Interviewer: The target is a glutaredoxin-like protein from Saccharomycetaceae, possibly one domain of it, and the binder is an antibody Fv.
Target sequence: MSRIKELFRSMHTSRILLHDTKVKLTFFSKPSCGLCEQAKEVIDDVFEKEEFHNKGIQLDVININDRRNAKWWKEYCFDIPVLHIEKIGDPRSCTKILHFLEEEDVSEKIRKMQSS
Starting binder, heavy chain (H:) and light chain (L:), each numbered straight along its own sequence: VH: QVQLQQSGPGLVKPSQTLSLTCTVAGGSISSRDLFWSWIRQPAGKGLEWIGRIAYLGPTRYNPSLKSRVTISVDTSKNQFSLRLSSVTAEDTAVYYCAREENPDDYNLAGASVWGKGTTVTVSS VL: AIRMTQSPSSLSASVGDRVTITCQASQDISSGLNWYQQKPGKAPKLLIYVASKLHTGVPSRFSGSGFGTDFTFTISSLQPEDIATYYCQQSLKSPLTFGQGTKLEIK

A model of the two together, with the target as the first chain:
């Protein structure tokens, strides 16, 4: 009984880590920011790729000029736009891209998060 | 038009602290889209970026000066300031304050407004 | 820190000439480059930002181009009032760094 439950739990954990890893993108932006608009277009183009459809990829957009986001403004006011790419539930996996986003680079980083 | 008005002593003795102030006239220092910087230039030489501050406190400093430099802001006086401790003759330069902004809303800021400069001599 | 190297260090040209100054970064800075003009006894003045965009009020004879590590600043037809020292500056990574300057004189 106890061994069977441990094996079952181990198998479910392995399957979740290997096959169901979900990716979160957090895009730090502000209004009246031309680089931010360019970066958002890149992100939109990445999400249009069929390979990423229905793959559990989330996008959050943070306006750092919003008073509720003062912590993010203090962190990134010199670096905007910023993109975080991370495994959901694993903040240590976070990779950051500053200022300029490129479609191929963002796509590759998402693929790495999905496969690891 | 925004103008940057510099003040502070032009003569400082070795080992003392250099202290300069820049007052923003014709505009507000309190902006989420602007940065306030100090840049210096020894006579006949090039420009050295000292650092910048955003009005809520975040700073970036040139690592070559980081142990000796403090940039601060006083929003109630519409001012930002430079303190450089333990000065030597190598700190003799013209010191400029500047407003860094991205004129077309790109976040790669350029120094679009400059003070007139303060000539600082470090001498016994 | 990213080193910025300008070429030439000085040059002389005639009114009406096309003038070209180059700037090379020690690392990829994408388009994060500014150009400044400094006249004797005056503060620098921003001319060009993001490699190629003219700052407000800057005459159209000034232009910039480049991406990555190699950048070019051009005055299409030199005017007498363009006598100055010109600086490039990278703005992508702290600390912000300037080129050593190019002194431009009129023949």
């Amino acid at each position: 009984m106890s061994r069977i439950k441990e094996l079952f739990r181990s198998m479910h954990t392995s399957r979740i880590l290997l096959h169901d890893t979900k990716v979160k993108l957090t895009f730090f932006s502000k209004p009246s920011c031309g680089l931010c608009e360019q970066a958002k277009e890149v992100i939109d183009d990445v999400f249009e790729k069929e390979e990423f459809h229905n793959k559990g990829i989330q996008l959050d957009v943070i306006n750092i000029n919003d008073r509720r986001n003062a912590k993010w403004w203090k962190e990134y006011c010199f670096d905007i736009p910023v993109l975080h790419i991370e495994k959901i539930g694993d903040p240590r996996s976070c990779t950051k891209i500053l200022h300029f986003l490129e479609e191929e680079d963002v796509s590759e980083k998402i693929r790495k998060m999905q496969s690891s | 038009q925004v103008q940057l008005q510099q003040s502070g002593p032009g003569l400082v003795k070795p080992s003392q602290t250099l202290s300069l102030t820049c007052t923003v006239a014709g505009g507000s220092i309190s902006s989420r889209d602007l940065f306030w910087s100090w840049i210096r230039q020894p006579a006949g030489k090039g420009l050295e970026w000292i650092g910048r501050i955003a009005y809520l406190g975040p700073t970036r400093y040139n690592p070559s000066l980081k142990s000796r430099v403090t940039i601060s802001v006083d929003t109630s006086k519409n001012q930002f300031s430079l303190r450089l401790s333990s000065v030597t003759a190598e700190d003799t330069a013209v010191y400029y304050c500047a407003r860094e902004e991205n004129p077309d809303d790109y976040n790669l800021a350029g120094a679009s407004v400059w003070g007139k400069g303060t000539t600082v001599t470090v001498s016994s | 820190a990213i080193r910025m190297t300008q070429s030439p260090s000085s040059l002389s040209a005639s009114v009406g000439d096309r003038v070209t100054i180059t700037c090379q970064a020690s690392q990829d800075i994408s388009s994060g480059l500014n150009w400044y003009q400094q006249k004797p006894g005056k503060a620098p003045k921003l001319l060009i930002y993001v490699a190629s965009k003219l700052h407000t009020g800057v005459p159209s004879r000034f232009s910039g181009s480049g991406f990555g590590t190699d950048f070019t600043f051009t005055i299409s037809s030199l005017q007498p009032e363009d006598i100055a020292t010109y600086y490039c500056q990278q703005s992508l990574k702290s600390p912000l760094t300037f080129g050593q300057g190019t002194k431009l004189e009129i023949k």

Designer: Every structure and every binding outcome we discuss is a computer prediction; none of it is measured.

Interviewer: The first round is H:R52→T/H:Y55→R. Is the binder predicted to be worse after these changes than the current lead, which is the starting design?

Designer: Both residues sit in CDR-H2. H:R52 lies against the target's F78, and H:Y55 against its W73. Yes, it is predicted to bind worse, so the starting design stays. H:T52 still reaches F78, but H:R55 only grazes W73. A likely reason is that a charged, flexible chain covers the tryptophan less well than an aromatic ring, though the two changes aren't separated.

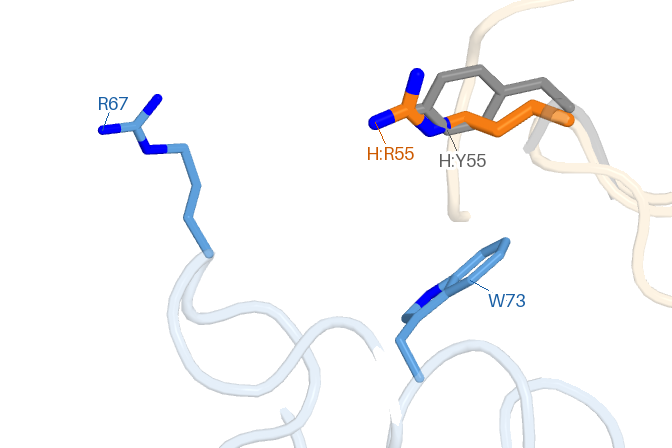
Close-up of H:Y55→R, old side chain gray and new one orange, with the target's R67 and W73 in blue. Here and below, any dashes link polar atoms that lie close in one sampled model; a bond that most other predictions lack is treated as absent in the text.

Interviewer: Next, H:P58→Y/H:D105→Y. If these were the only differences from the current lead, would predicted binding remain the same?

Designer: H:P58, in CDR-H2, packs against the target's W73, K74, C77 and F78. H:D105, in CDR-H3, touches S32 and C33 and shares a backbone-to-backbone H-bond with G34. No, predicted binding falls sharply, and the lead is unchanged. The model finds no reliable placement for the variant, so there are no new contacts to read. Perhaps two bulky rings don't fit where compact residues sat; which one matters more is unknown.

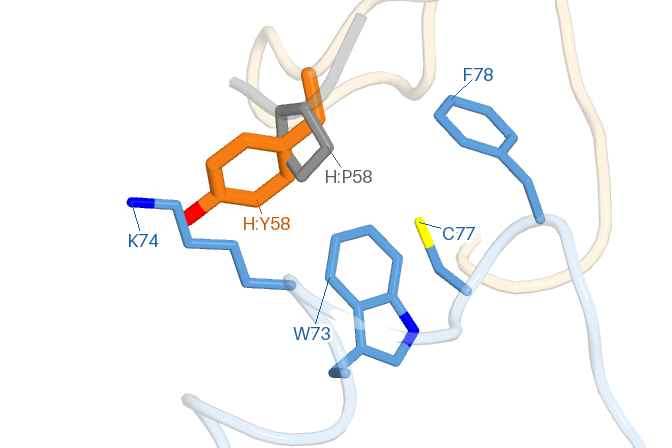
Close-up of H:P58→Y with the target's W73, K74, C77 and F78.

Interviewer: Then H:L56→E/H:Y106→F. Does this variant represent an improvement in predicted binding?

Designer: H:L56, in CDR-H2, packs on the target's W73. H:Y106, in CDR-H3, packs on L35 and H-bonds to Q38. No; predicted binding is neither better nor worse, and the lead stays. H:E56 still lies on W73, while H:F106 has no lasting contact. The phenylalanine lacks the hydroxyl that could H-bond to Q38, yet the pair costs nothing overall, which suggests that this contact isn't critical.

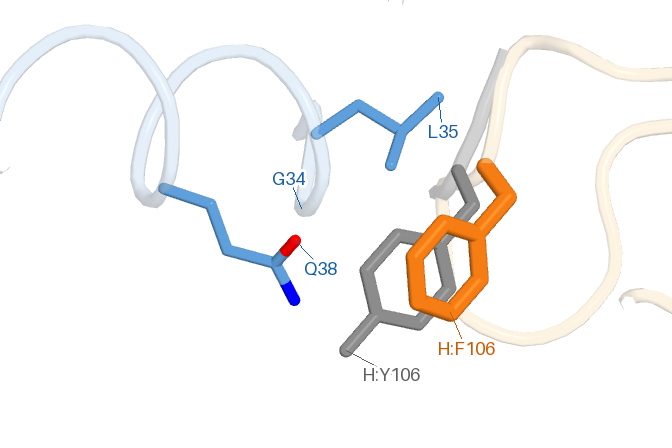
Close-up of H:Y106→F with the target's G34, L35 and Q38.

Interviewer: Now a single change, H:R32→K. Does it disrupt the binder's predicted association with the target?

Designer: H:R32, in CDR-H1, packs on the target's N65 and W73, H-bonds to W73 through its own backbone, and sits near the like-charged R67. No, predicted association is unaffected, and H:R32 remains in the lead. H:K32 keeps the packing, and its side chain H-bonds to the backbone of N65. The likely reason is that lysine preserves both the length and the positive charge.

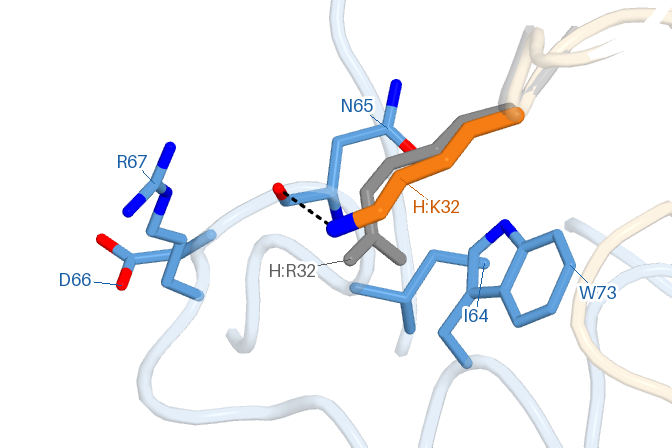
Close-up of H:R32→K with the target's I64, N65, D66, R67 and W73.

Interviewer: What about H:R52→K/H:Y106→D? Would this variant be preferred over the current lead for engaging the target?

Designer: H:R52 rests on the target's F78, and H:Y106 has the L35 and Q38 contacts already described. No; neither is predicted to bind better, so the lead stands. H:K52 still covers F78, and H:D106 trades its old partners for a salt bridge with K30. Opposite charges plausibly make up for the lost tyrosine contacts.

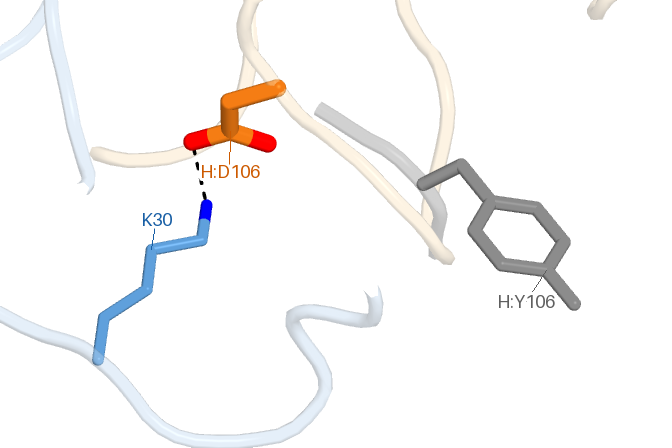
Close-up of H:Y106→D with the target's K30, the old binder laid onto the new pose.

Interviewer: The next round is H:D33→W/L:K93→R. Is the binder predicted to be worse after these changes than the current lead?

Designer: H:D33, in CDR-H1, forms a salt bridge with the target's K30 and an H-bond to N65. L:K93, in CDR-L3, has no steady contact. No, it is predicted to bind better, and both changes carry forward into a new lead. H:W33 now packs on K30, I64, N65, W73, C77 and I80 and still H-bonds to N65. L:R93 remains out of contact. The broad aromatic surface of tryptophan probably outweighs the lost salt bridge, although the light-chain change wasn't tested apart.

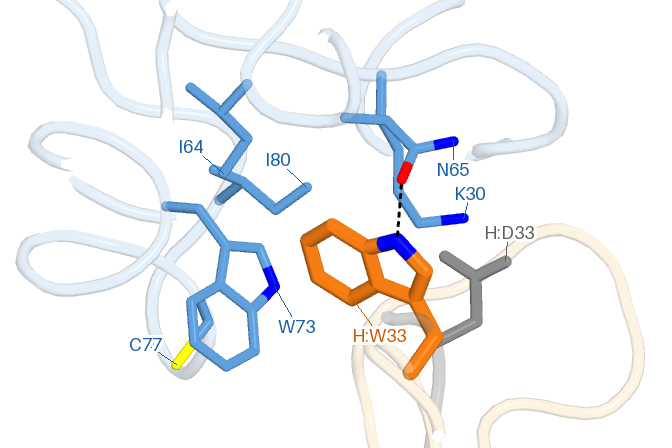
Close-up of H:D33→W with the target's K30, I64, N65, W73, C77 and I80.

Interviewer: With that lead, take H:Y106→S. If this were the only difference, would predicted binding remain the same?

Designer: H:Y106 now packs on the target's G34 and L35. Yes, it would remain about the same, and the lead keeps its tyrosine. H:S106 still touches L35. Losing a whole ring at little predicted cost suggests that this position contributes modestly.

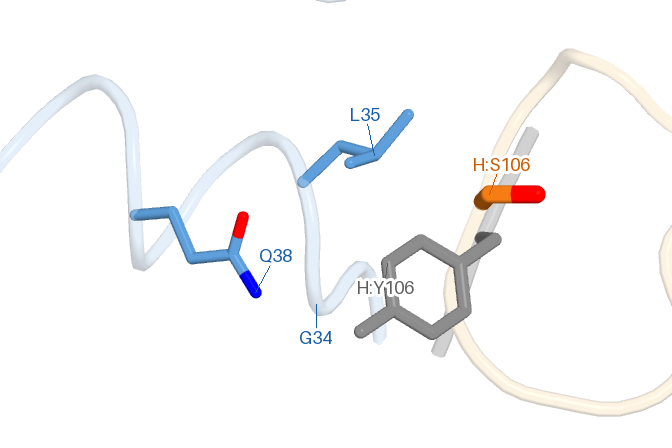
Close-up of H:Y106→S with the target's G34, L35 and Q38.

Interviewer: And H:L56→T/H:T59→P: does this variant represent an improvement in predicted binding?

Designer: Both are in CDR-H2. H:L56 packs on the target's W73, while H:T59 makes only slight contact with F78. No, it is a large predicted regression, and neither change is kept. The model can't place the variant with confidence, so the contacts explain nothing. Proline's rigidity may disturb the loop, but the pair doesn't prove that.

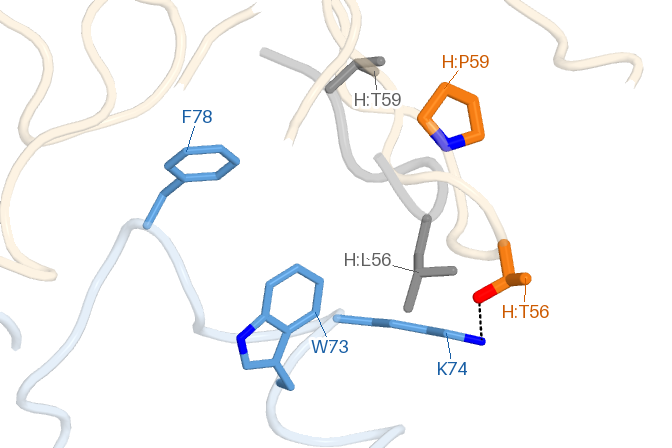
Close-up of H:L56→T/H:T59→P with the target's W73, K74 and F78.

Interviewer: Next is H:L56→I/H:D105→T. Does it disrupt the predicted association?

Designer: H:L56 packs on the target's W73, and the backbone of H:D105 H-bonds with the backbones of G34 and L35. Yes, predicted association is disrupted, and the lead holds. H:I56 still covers W73. H:T105 touches S32 and keeps the G34 bond but not the L35 one, and H:R32 loses its backbone H-bond to W73. Those lost H-bonds may account for the drop, but neither change can be blamed alone.

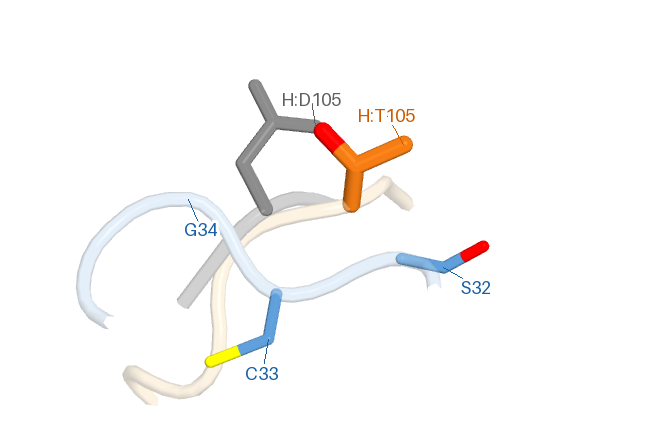
Close-up of H:D105→T with the target's S32, C33 and G34.

Interviewer: The same two positions again, as H:L56→F/H:D105→L. Would this variant be preferred over the current lead?

Designer: The starting contacts are the same: H:L56 on the target's W73, H:D105 bonded by backbone to G34 and L35. No, the current lead is predicted to bind far better and stays. No trustworthy pose emerges for the variant. One possibility is that a greasy side chain suits position 105 poorly, but the larger ring at 56 changed along with it.

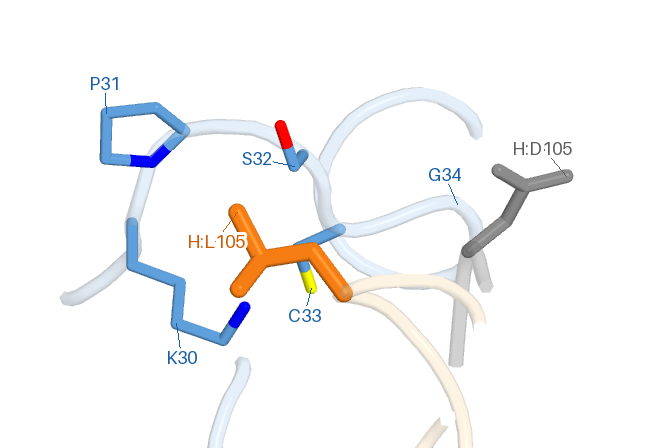
Close-up of H:D105→L with the target's K30, P31, S32, C33 and G34, the variant laid onto the earlier design's pose.

Interviewer: Now H:F35→M/H:Y106→M. Is the binder predicted to be worse than the current lead?

Designer: H:F35, in CDR-H1, packs on the target's F78, and H:Y106 on G34 and L35. Yes, it is predicted to bind far worse, so both originals remain. Again there is no dependable pose. Position 106 has taken other replacements without much loss, so suspicion falls on losing the aromatic ring at 35, though this pair can't settle it.

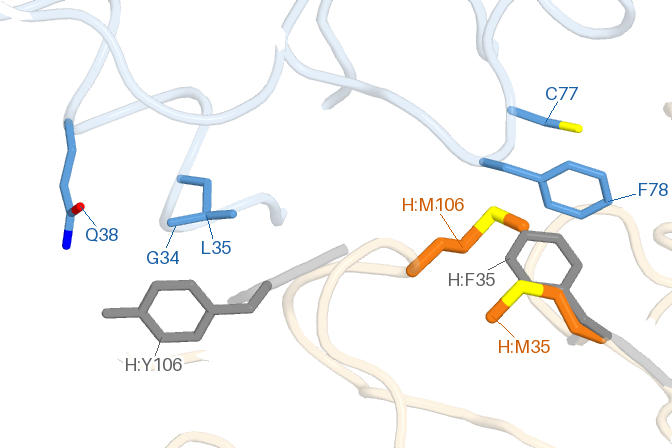
Close-up of H:F35→M/H:Y106→M with the target's G34, L35, Q38, C77 and F78, the variant laid onto the earlier design's pose.

Interviewer: Then H:Y55→S/H:P58→I. If these were the only differences, would predicted binding remain the same?

Designer: In this lead H:Y55 has no steady contact, while H:P58 packs on the target's W73, K74, C77 and F78. No, predicted binding would decrease, and the lead is unchanged. H:I58 keeps K74, C77 and F78 but loses W73, and H:R32 again loses its backbone H-bond to W73. Weaker contact with that tryptophan is the likely reason.

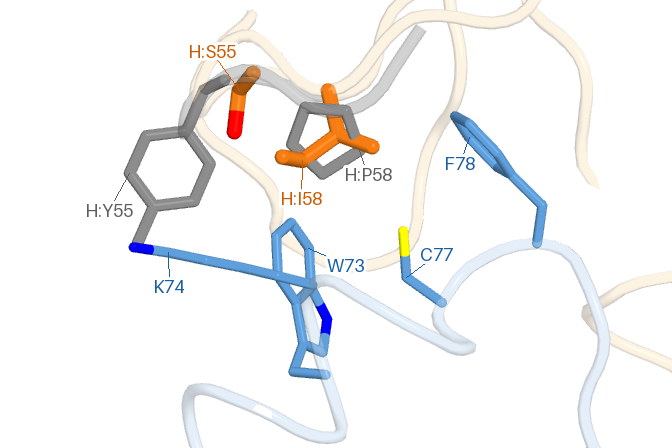
Close-up of H:Y55→S/H:P58→I with the target's W73, K74, C77 and F78.

Interviewer: A single change in CDR-H3: H:A109→Y. Does it represent an improvement in predicted binding?

Designer: H:A109 has no steady contact with the target. Yes, it is a predicted improvement, and H:Y109 joins the lead. The tyrosine makes no steady contact either. Nearby, H:D105 gains contact with S32 and a backbone H-bond with C33, but H:N107, L:S30 and L:L92 each lose some packing. The contacts don't really explain the gain; an indirect effect on the loop is only a guess.

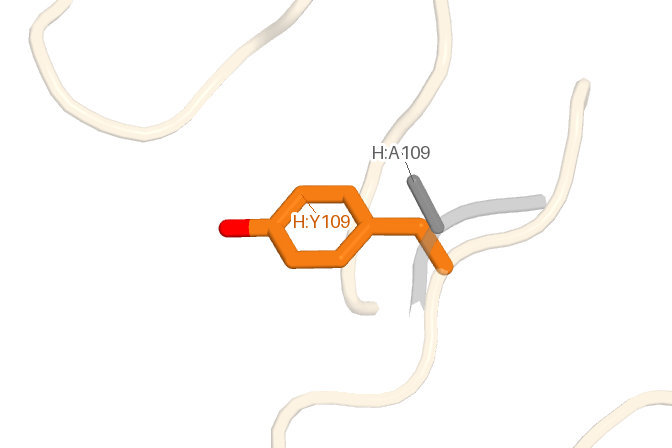
Close-up of H:A109→Y, with no target residue close enough to be drawn.

Interviewer: What about H:A54→S? Does it disrupt the predicted association?

Designer: H:A54, in CDR-H2, packs on the target's W73 and F78. Yes, predicted association is badly disrupted, and alanine stays. H:S54 merely skims W73, C77 and F78, and H:R32 loses its H-bonds to I64, N65 and W73. New H-bonds from H:N107 and H:Y109 to K30 don't compensate. The probable reason is that a polar hydroxyl suits this greasy spot poorly.

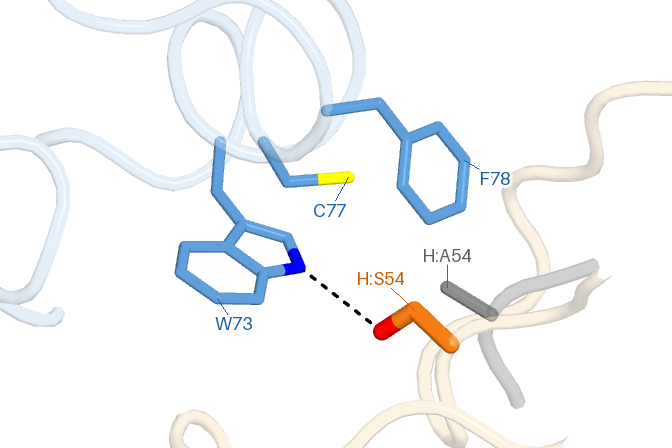
Close-up of H:A54→S with the target's W73, C77 and F78.

Interviewer: Turning to the light chain, L:S30→Y/L:S31→N. Would this variant be preferred over the current lead?

Designer: Both are in CDR-L1. L:S30 lies at the fringe of the target's L35, Q38 and F100, and L:S31 has no steady contact. Yes, it is predicted to bind better, and both changes carry forward. L:Y30 packs on F100 and H-bonds to E102; L:N31 just reaches F100. L:L92 also regains F100 and adds a backbone H-bond to H99. Tyrosine offers both a ring and a hydroxyl, which plausibly helps, though the pair wasn't split.

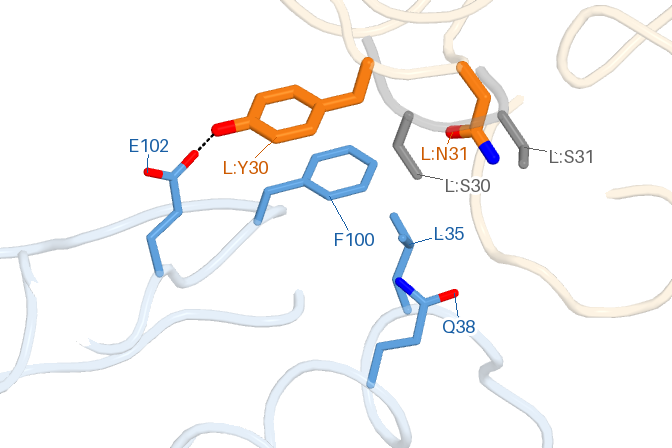
Close-up of L:S30→Y/L:S31→N with the target's L35, Q38, F100 and E102.

Interviewer: And H:F35→V/H:R60→G: is the binder predicted to be worse than the current lead?

Designer: H:F35 packs on the target's C77 and F78. H:R60, in CDR-H2, packs on F78 and forms a salt bridge with D79. Yes, it is predicted to bind far worse, and neither change is kept. H:V35 retains only F78, and H:G60 hardly meets F78 and has no charge to pair with D79. Losing both ring and charge fits the drop, but their shares are unknown.

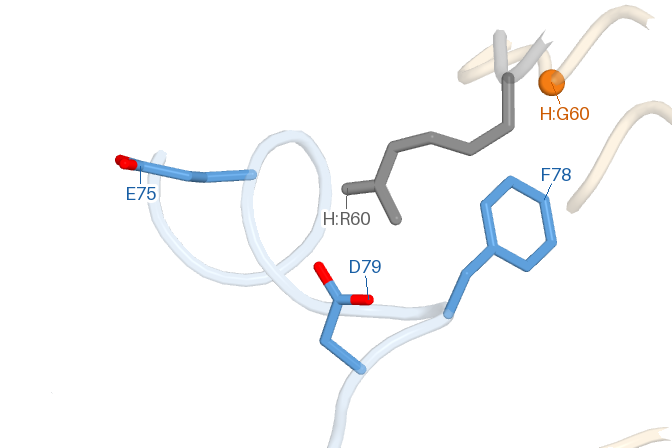
Close-up of H:R60→G with the target's E75, F78 and D79.

Interviewer: So which design is the overall best?

Designer: The lead from the L:S30→Y/L:S31→N round, which also carries H:D33→W, L:K93→R and H:A109→Y. It is predicted to bind far better than the starting design.
Final binder: VH: QVQLQQSGPGLVKPSQTLSLTCTVAGGSISSRWLFWSWIRQPAGKGLEWIGRIAYLGPTRYNPSLKSRVTISVDTSKNQFSLRLSSVTAEDTAVYYCAREENPDDYNLYGASVWGKGTTVTVSS VL: AIRMTQSPSSLSASVGDRVTITCQASQDIYNGLNWYQQKPGKAPKLLIYVASKLHTGVPSRFSGSGFGTDFTFTISSLQPEDIATYYCQQSLRSPLTFGQGTKLEIK

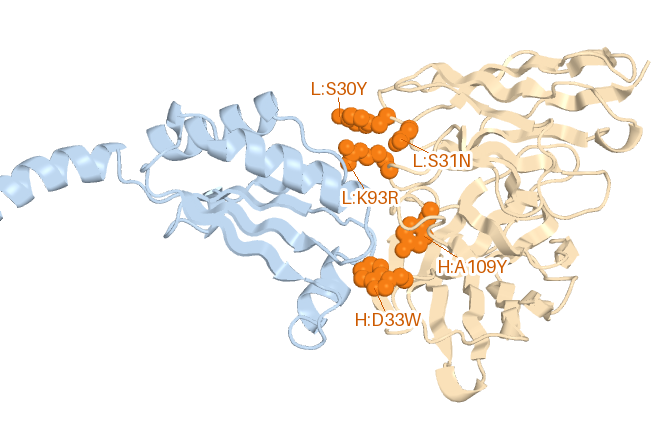
The whole final complex, target pale blue and binder pale orange, with the side chains that differ from the start as orange spheres.

Interviewer: What does this target want from a binder?

Designer: The predictions favor a snug, mostly nonpolar surface over the target's W73, C77 and F78. H:W33 supplies a broad ring there, and H:F35, H:A54, H:L56 and H:P58 fill in around it. Keep 54 small and nonpolar: serine alone is predicted to be very costly. Keep the ring at 35 and the proline at 58, with some doubt, since their replacements were only tried in pairs. Position 56 is less clear: glutamate passed in one pair, while threonine, isoleucine and phenylalanine appeared in pairs that lost.

Around that patch, polar partners matter. A positive charge at H:32 suits the stretch around N65, and H:R60 pairs with D79. H:D105 is best left alone, since all three pairs that replaced it did worse. H:106 is forgiving: phenylalanine, aspartate and serine were all tolerated. On the light chain, an aromatic residue with a hydroxyl at L:30 suits F100 and E102. H:Y109 is worth keeping, even though its benefit is unexplained.

What to avoid, on these predictions, is polarity at H:54, bulk at H:58 and the loss of the charge at H:60, the last two with the doubt that paired changes leave.